Side-chain edits in a minibinder against peroxisomal-coenzyme A synthetase

The site on peroxisomal-coenzyme A synthetase posed a mixed chemical problem. An alanine-rich helix offered small nonpolar patches beside charged side chains, while nearby loops exposed backbone groups able to form hydrogen bonds. A binder had to cover the nonpolar surface without leaving buried polar groups unpaired.

The target sequence, possibly one domain of the protein, was: MHGVRDKQGRGLSGRLKELINRGGEKISPLEVDGALLAHPWVAEAVSFGAPDPKYGEVVAAAVVLKEGWEGAFEGADEAAKEAAAVESIREATGKVLSGFKVPGKGLLFVTKALPKGATGKVQRRHMPAAFLGDKA

The starting minibinder, 94 residues long, was: GEVRVEERETVTLKSGNRLTITETYRADGEIPVTIELPRPPTERERRILFAAENVAESARYRFRRRHPNPTDAEARAFMREVIDTLVRVIRSLQ

Predicted complex (target, then binder):
């Protein structure tokens, strides 16, 4: 269903389904995505809700890094470089967002490409399965 | 809660600061990691430790989803894998 307004006056209703609900606090994924994209190494970003036993959901995200980002980490192995990039991005994001909106420790993923649906579009609802392990 | 399984490792940084990494599988099902240092870390060391912690937390999140009630043996094997990964990342970034 594309862009249909429901009886309660909620506009493009699909966007309301994408709010991350952390212990009752509604977090806009678009706000989180924008903060992640502000980092100079980030080319693409998508945030999503990750299941959490304490809060129901917490903020997670996946990013694609710009070509050449590794130049800052000469000598480290690839996994260590990605770990350092994740920390840099989380730290910068925490300077502009309240801490509970920052992707949680271990919940910011670096990938070569964001998964795309049959239409070739990145769809937020598919990110938990792609990055948290579906059918685990 | 009470500790069911504990794994521990030490690693010495280039500064000479000797880290003790402790992982516990607790009766409440949590598997926290604690990193202790005899001296405060430098700013660079702090960033390295936070980077390593992110890797460990990601692995722990996935483990807990796949094994919501692990046996002590399953938890121990996973905890050793995490500690080995932490040490590798810390050494690589120094």
């Amino acid at each position: 269903m594309h862009g249909v307004r429901d009886k309660q006056g909620r506009g493009l209703s699909g966007r309301l389904k994408e709010l991350i609900n952390r212990g009752g606090e509604k977090i806009s994924p678009l706000e989180v995505d924008g903060a992640l994209l502000a980092h100079p190494w980030v080319a693409e970003a998508v945030s999503f809700g990750a299941p959490d036993p304490k809060y129901g959901e917490v903020v997670a995200a996946a990013v694609v890094l710009k070509e050449g980002w590794e130049g800052a980490f000469e000598g480290a192995d690839e996994a260590a470089k990605e770990a350092a990039a994740v920390e840099s991005i989380r730290e910068a994001t925490g300077k502009v967002l309240s801490g509970f909106k920052v992707p949680g420790k271990g919940l910011l993923f670096v990938t070569k490409a964001l998964p795309k649906g049959a239409t070739g579009k990145v769809q937020r609802r598919h990110m938990p399965a792609a990055f948290l392990g579906d059918k685990a | 809660g009470e500790v069911r399984v504990e794994e521990r490792e030490t690693v010495t940084l280039k500064s000479g600061n000797r880290l003790t990494i402790t992982e516990t599988y607790r009766a409440d099902g949590e598997i926290p990691v604690t990193i202790e240092l005899p001296r405060p870390p430098t700013e660079r060391e702090r960033r390295i430790l936070f980077a390593a912690e992110n890797v460990a937390e990601s692995a722990r999140y996935r483990f807990r989803r796949r094994h919501p009630n692990p046996t002590d043996a399953e938890a121990r094997a996973f905890m050793r894998e995490v500690i080995d990964t932490l040490v590798r990342v810390i050494r690589s970034l120094q």

All structures and binding effects described here were predicted by computation, and none was measured at the bench. Each mutant was built on, and compared with, the best design so far, called the reference. Every edit was made in the binder, and target residues are marked as such.

The first mutant changed Tyr61 to Met, Arg64 to Glu and Leu93 to Asn. On the binder's first helix, Tyr61 had hydrogen-bonded to the backbone of target Pro51 and lain against target Pro51, Leu107 and Leu132, while Arg64 grazed target Pro53. On the second helix, Leu93 had covered target Ala80 and Ala84. Predicted affinity was far lower. No reliable pose emerged, though nonpolar contact may have suffered on both helices.

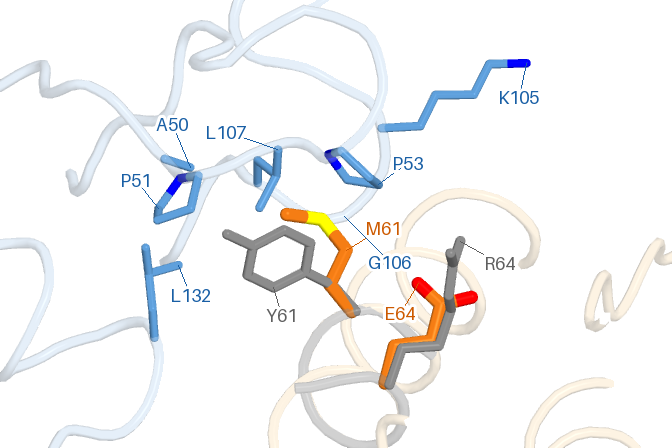
Tyr61 to Met and Arg64 to Glu, laid onto the reference pose near target Pro51, Pro53, Leu107 and Leu132, with old side chains gray, new ones orange and target residues blue. The close-ups each come from a single predicted structure, whose polar contacts are dashed; the text follows the consensus of the predictions, so the two can differ.

Arg47 to Ile, Phe50 to Met and Tyr61 to Phe came next, all on the first helix. Arg47 had formed a salt bridge with target Glu91, Phe50 had rested on target Glu87, and Tyr61 had bonded to the target backbone. The set was predicted to impair binding severely. The binder could not be placed with confidence. Ile has no charge and Phe no hydroxyl, so two polar links were plausibly lost together.

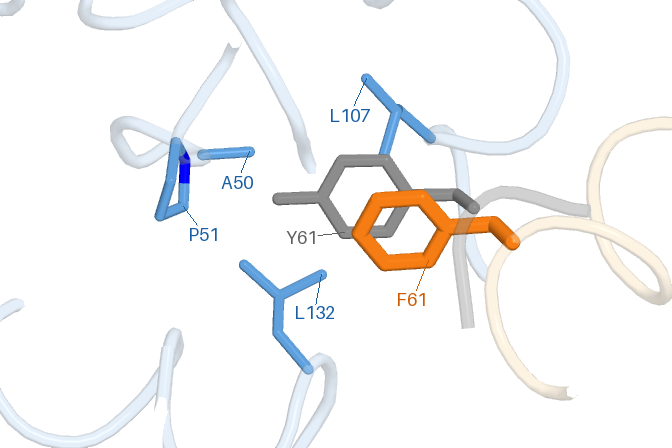
Tyr61 to Phe, with target Ala50, Pro51, Leu107 and Leu132.

Phe50 to Met was then paired with Ser58 to His. Phe50 had touched target Glu87, and Ser58, further along the helix, had sat against target Gly106 and hydrogen-bonded to its backbone. The pair was expected to hurt. Both new residues kept those contacts, and His58 also reached target Phe109, so the contacts did not explain the decline.

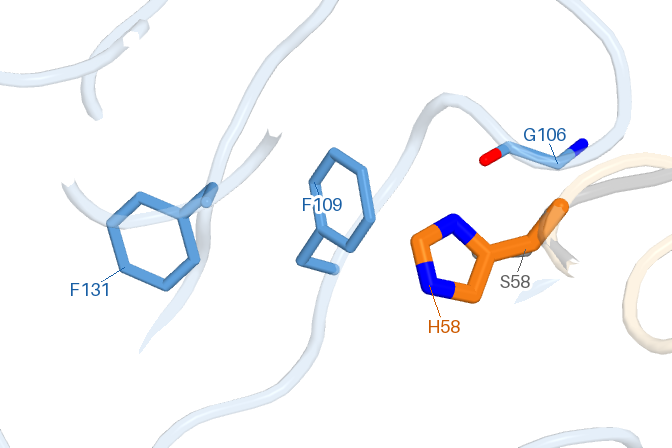
Ser58 to His, with target Gly106, Phe109 and Phe131.

Asn54 to Leu was tested alone. From the middle of the first helix, Asn54 had touched target Val86 and hydrogen-bonded to target Glu87 and the backbone of target Gly106. Predicted affinity fell steeply, and the pose became uncertain. Leu is similar in size but its side chain cannot hydrogen-bond, which suggested that this position needed a polar group.

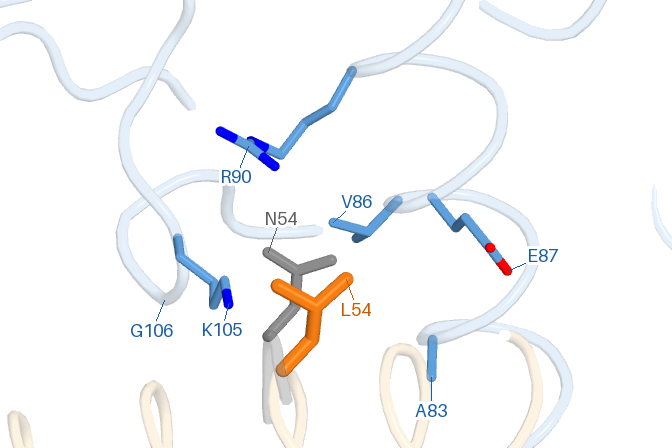
Asn54 to Leu, with target Val86, Glu87, Arg90 and Gly106.

Another mutant combined Asn54 to Tyr, Tyr61 to Arg and Arg66 to His. Asn54 and Tyr61 had each bonded to the target backbone, whereas Arg66, at the end of the first helix, had no lasting partner. These edits were expected to hurt badly, and no dependable complex was found. A bulky ring at 54 or a charge beside the target's leucines could have been responsible.

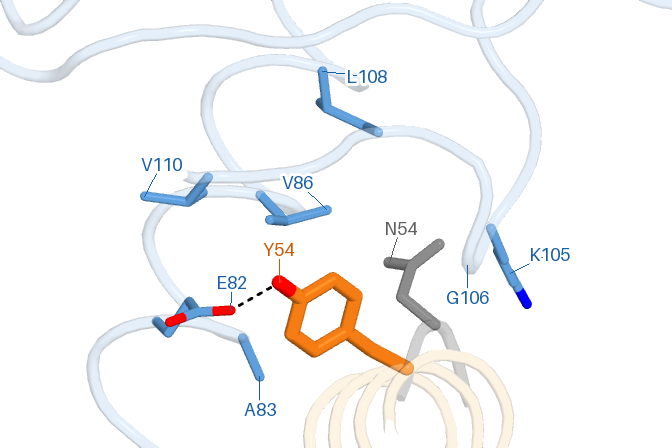
Asn54 to Tyr, with target Ala83, Val86, Lys105 and Gly106.

Glu57 to Leu, Ser58 to Pro and Arg64 to Trp were made together. Glu57 had leaned on target Lys105, Ser58 had bonded to target Gly106, and Arg64 had been at the fringe of the site. A large loss of affinity was predicted, with no settled pose. Proline was a natural suspect because it lacks a hydroxyl and disrupts helices, but it was not tested separately.

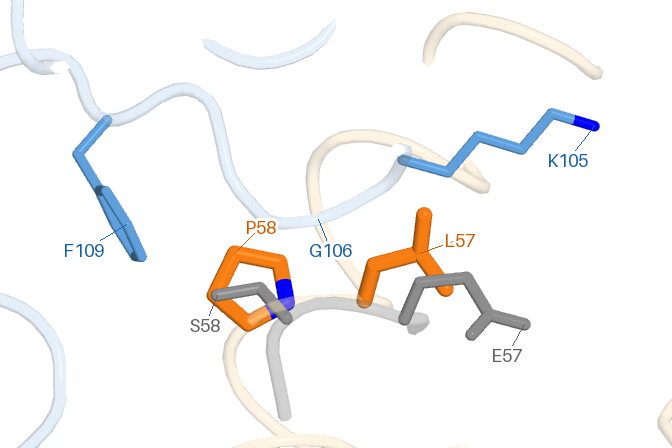
Glu57 to Leu and Ser58 to Pro, overlaid on the reference pose with target Lys105, Gly106 and Phe109.

The next edits were Glu57 to Thr, Arg62 to Met and Arg66 to Leu. Glu57 had contacted target Lys105, Arg62 had only brushed target Phe131, and Arg66 had no steady contact. Together they were predicted to impair binding greatly. The model gave no trustworthy placement, and the sparse original contacts left the cause unclear.

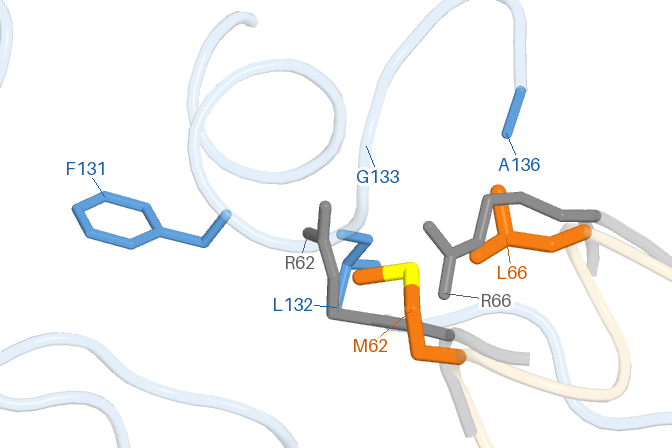
Arg62 to Met and Arg66 to Leu, laid onto the reference pose beside target Phe131, Leu132, Gly133 and Ala136.

Ala51 to Leu was combined with Glu57 to Leu and Arg65 to Asn, again on the first helix. Ala51 had faced target Ala83, Glu57 had met target Lys105, and Arg65 had lightly touched target Pro51, Leu132 and Gly133. Predicted affinity was much lower, and the binder's position was unresolved. Leu may have crowded the close approach at 51, although the other edits could also have contributed.

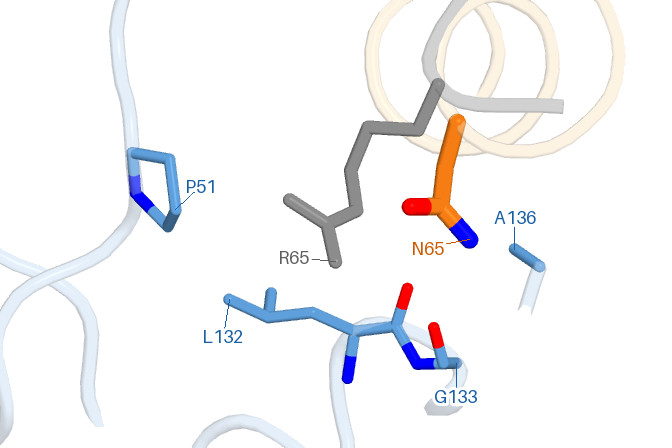
Arg65 to Asn, overlaid on the reference pose with target Pro51, Leu132, Gly133 and Ala136.

Val89 to Ile was a single edit on the second helix, where Val had only just reached target Ala80 and Ala83. It was predicted to improve binding, and the mutant became the reference. Ile89 rested against both alanines, its extra carbon probably filling a small nonpolar gap. Elsewhere, binder Arg65 gained a hydrogen bond to the backbone of target Gly133, contact with target Lys135 and a main-chain bond with target Ala136, suggesting that the whole binder had seated better.

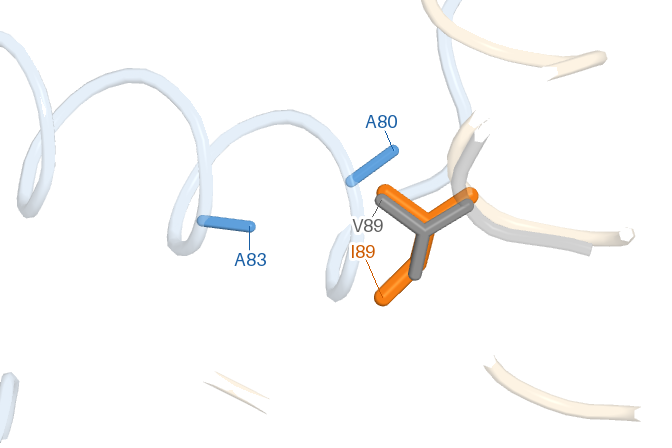
Val89 to Ile, with target Ala80 and Ala83.

Glu57 to Arg and Tyr61 to Leu followed. Glu57 had adjoined target Lys105, and Tyr61 had bonded to target Pro51 while covering target Leu107 and Leu132. The pair was expected to hurt considerably, and it yielded no convincing pose. Arg may have repelled the lysine, and Leu could not supply the tyrosine's hydrogen bond.

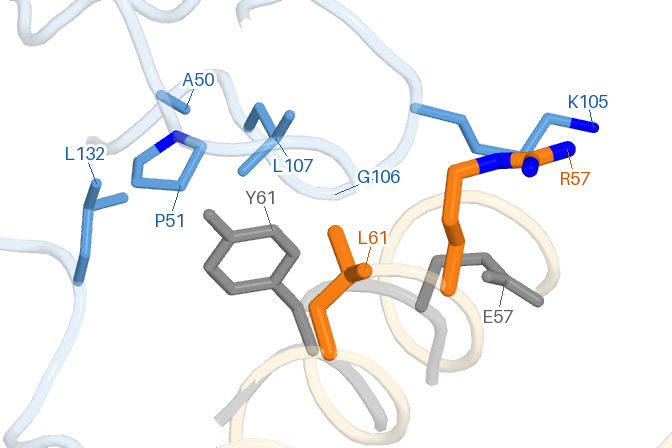
Tyr61 to Leu and Glu57 to Arg, laid onto the reference pose near target Pro51, Lys105, Leu107 and Leu132.

Glu23 to Met, in the binder's second strand, was paired with Arg60 to Ile in the first helix. Neither old residue had held a persistent target contact. Predicted affinity was higher, and both edits were carried forward. The new residues also stayed clear of the target, so contacts offered no explanation. An effect on the binder's own fold was possible.

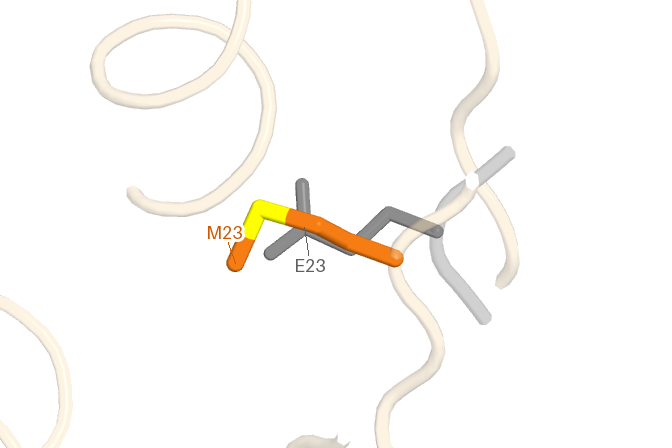
Glu23 to Met, with no target residue near enough to be drawn.

Phe50 to Tyr, Arg66 to Lys and Ser92 to His were introduced together. Phe50 had lain against target Glu87, and Arg66 by now had a salt bridge and a main-chain bond with target Asp134. Ser92, on the second helix, had hydrogen-bonded to the backbone of target Asp77. The combination was predicted to impair binding sharply. With no credible pose, one could only guess that His was too large for the serine's place or that Lys reached the aspartate less well.

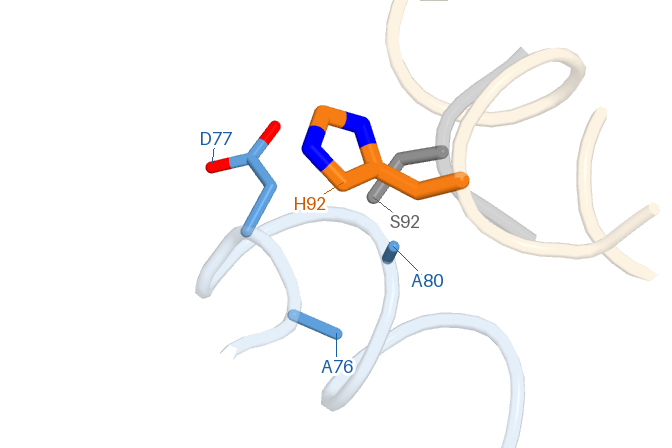
Ser92 to His, with target Ala76, Asp77 and Ala80.

Glu53 to Thr altered a first-helix residue that had lain along target Lys105 and formed a salt bridge with it. Predicted affinity dropped a long way. Thr53 still hydrogen-bonded to the lysine, but the charge pair was gone, and binder Pro68 lost contact with target Ala136. A short neutral side chain appeared to be a poor substitute for the carboxylate.

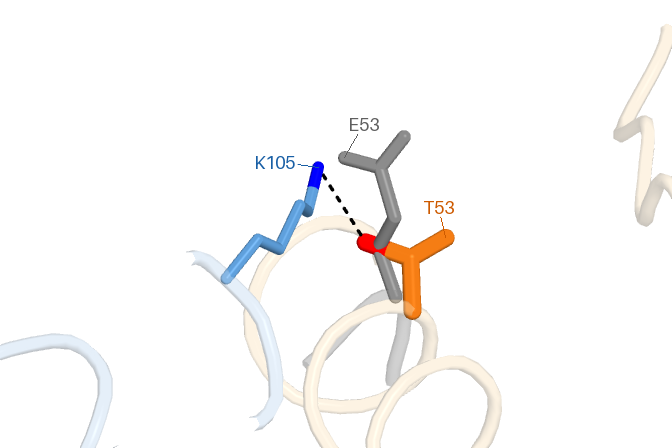
Glu53 to Thr, with target Lys105.

The next mutant carried Phe50 to Asn, Asn54 to Asp and Glu57 to Ala. In the current reference, these residues had touched target Glu87, Val86 and Lys105, respectively. The set was expected to help, and it became the new reference. Asp54 formed a salt bridge with target Arg90, touched target Lys105 and hydrogen-bonded to the backbone of target Gly106. Asn50 and Ala57 kept their predecessors' partners. Binder Arg47 gained contact with target Glu87, while binder Glu53 stopped lying along target Lys105 and binder Val55 left target Ala83. The new charge pair was an attractive explanation, but no edit could be credited alone.

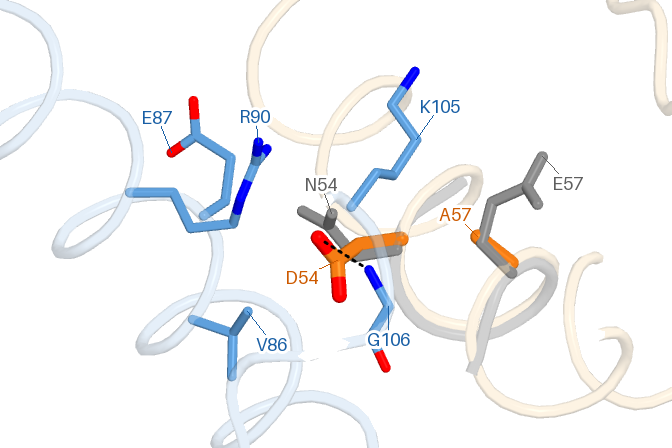
Asn54 to Asp and Glu57 to Ala, with target Val86, Glu87, Arg90, Lys105 and Gly106.

On the second helix, Arg88 to Tyr was joined by Leu93 to Phe. Arg88 had formed a salt bridge with target Asp77, and Leu93 had covered target Ala80 and Ala84. The edits were predicted to impair binding heavily, and no firm pose remained. Tyr removed the charge, and Phe may have fitted the alanine patch poorly.

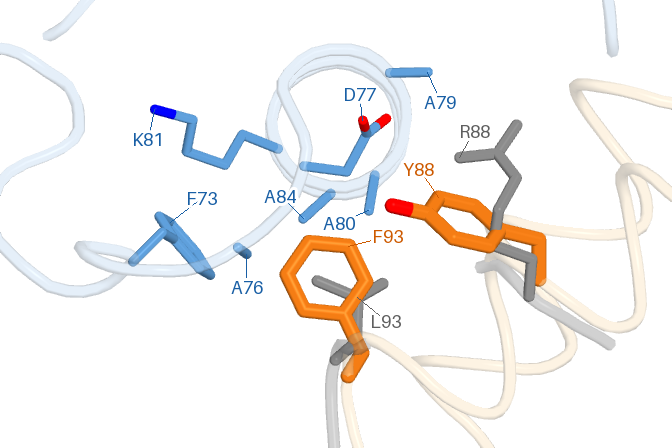
Leu93 to Phe and Arg88 to Tyr, with target Asp77, Ala80 and Ala84.

Arg65 to Lys was made alone. Arg65 had hydrogen-bonded to the backbones of target Leu132 and Gly133, touched target Leu132 and Lys135, and shared a main-chain bond with target Ala136. Predicted affinity was far lower. Lys65 kept only a faint contact with target Leu132. Binder Pro68 left target Ala136, although binder Arg66 settled against target Asp134. Since the charge was unchanged, the loop probably needed the broad guanidinium group and its several hydrogen-bond donors.

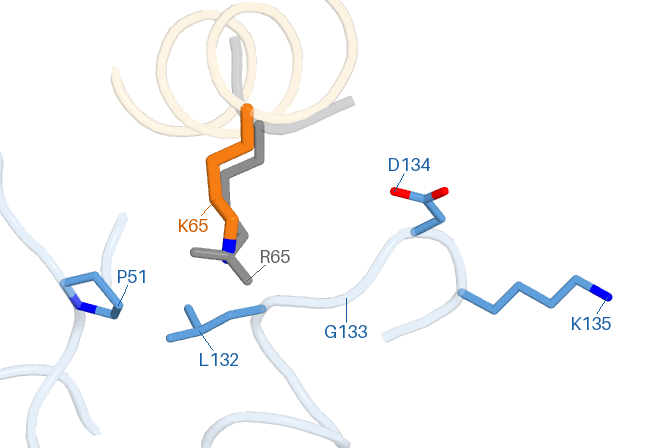
Arg65 to Lys, with target Leu132, Gly133, Asp134 and Lys135.

Ala51 to Leu returned, this time with Arg66 to Leu and Leu93 to Lys. Ala51 had nestled against target Ala83 and Glu87, Arg66 had paired with target Asp134, and Leu93 had rested on target Ala80 and Ala84. The mutant was expected to hurt binding severely, and it could not be positioned reliably. Crowding, a lost salt bridge and a charge on a nonpolar patch were all possible causes.

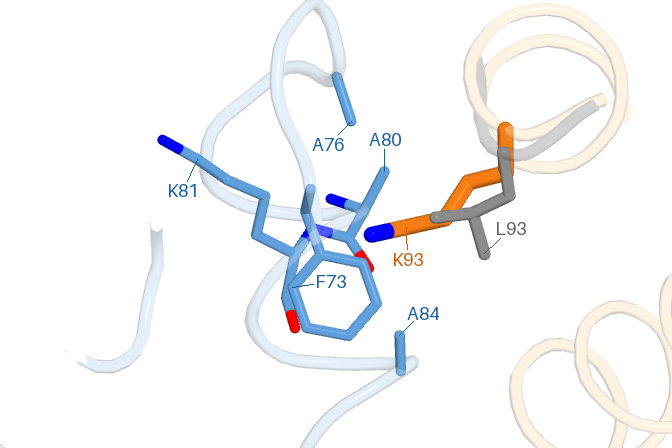
Leu93 to Lys, laid onto the reference pose near target Ala80, Lys81 and Ala84.

Arg47 to Asn changed a residue that had lain against target Glu87 and formed salt bridges with both it and target Glu91. The edit was predicted to impair binding greatly. Asn47 scarcely reached target Glu87. Binder Asn50 gained a hydrogen bond to that glutamate, but binder Ala51 lost touch with it, and binder Arg66 lost its salt bridge to target Asp134. The acidic patch seemed to require a long, positive side chain.

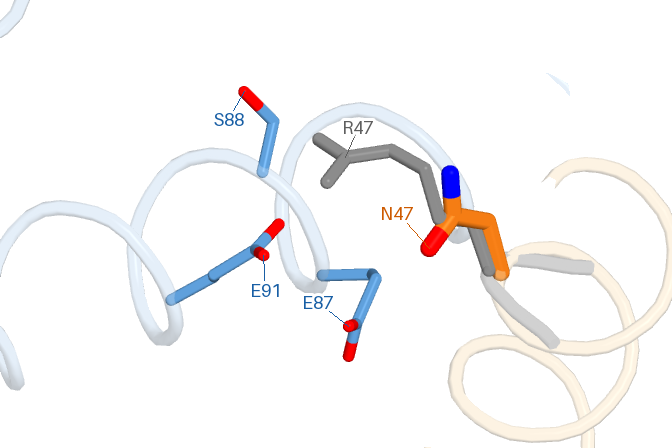
Arg47 to Asn, with target Glu87, Ser88 and Glu91.

Ala51 to Thr put a branched side chain where Ala had met target Ala83 and Glu87. Predicted affinity was lower. Thr51 kept only the contact with target Ala83. Binder Asn50 again bonded to target Glu87, and binder Arg66 again lost its salt bridge. The added bulk probably shifted the helix, in keeping with the mutants that carried Leu here.

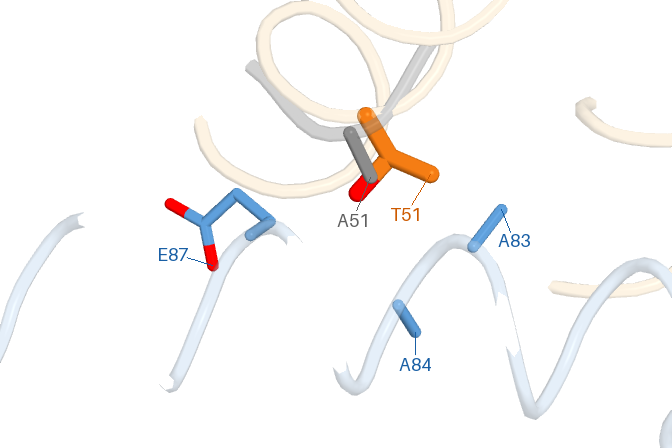
Ala51 to Thr, with target Ala83, Ala84 and Glu87.

The best design overall carried Glu23 to Met, Phe50 to Asn, Asn54 to Asp, Glu57 to Ala, Arg60 to Ile and Val89 to Ile. Its predicted affinity was far higher than that of the start, and its interface was modelled with confidence.

Its sequence was: GEVRVEERETVTLKSGNRLTITMTYRADGEIPVTIELPRPPTERERRILNAAEDVAASAIYRFRRRHPNPTDAEARAFMREVIDTLVRIIRSLQ

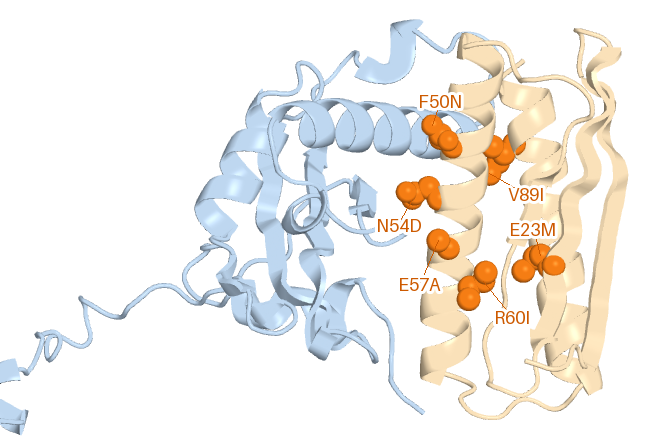
The whole final complex, with the target pale blue, the binder pale orange and side chains that differ from the start as orange spheres.

The predictions favored a first helix whose charges complemented the target's. Single edits supported Arg47 against target Glu87 and Glu91, Glu53 against target Lys105, and Arg65 against the backbone of target Leu132 and Gly133. Position 54 suited a compact polar residue, with Asp able to reach target Arg90. Nonpolar contacts favored close fit, with a small Ala at 51 and Ile at 89 against the target's alanine-rich helix.

Evidence was weaker for binder Ser58, Tyr61 and Ser92, which bonded to the target backbone, for Arg62, Arg66 and Arg88 beside the target's loops, and for Leu93 on the alanine patch. These were changed only in combinations, all with lower predicted affinity. Overall, the predictions argued against adding bulk at 51, putting a nonpolar residue at 54, removing the charge at 47 or 53, and treating Lys as a substitute for Arg at 65.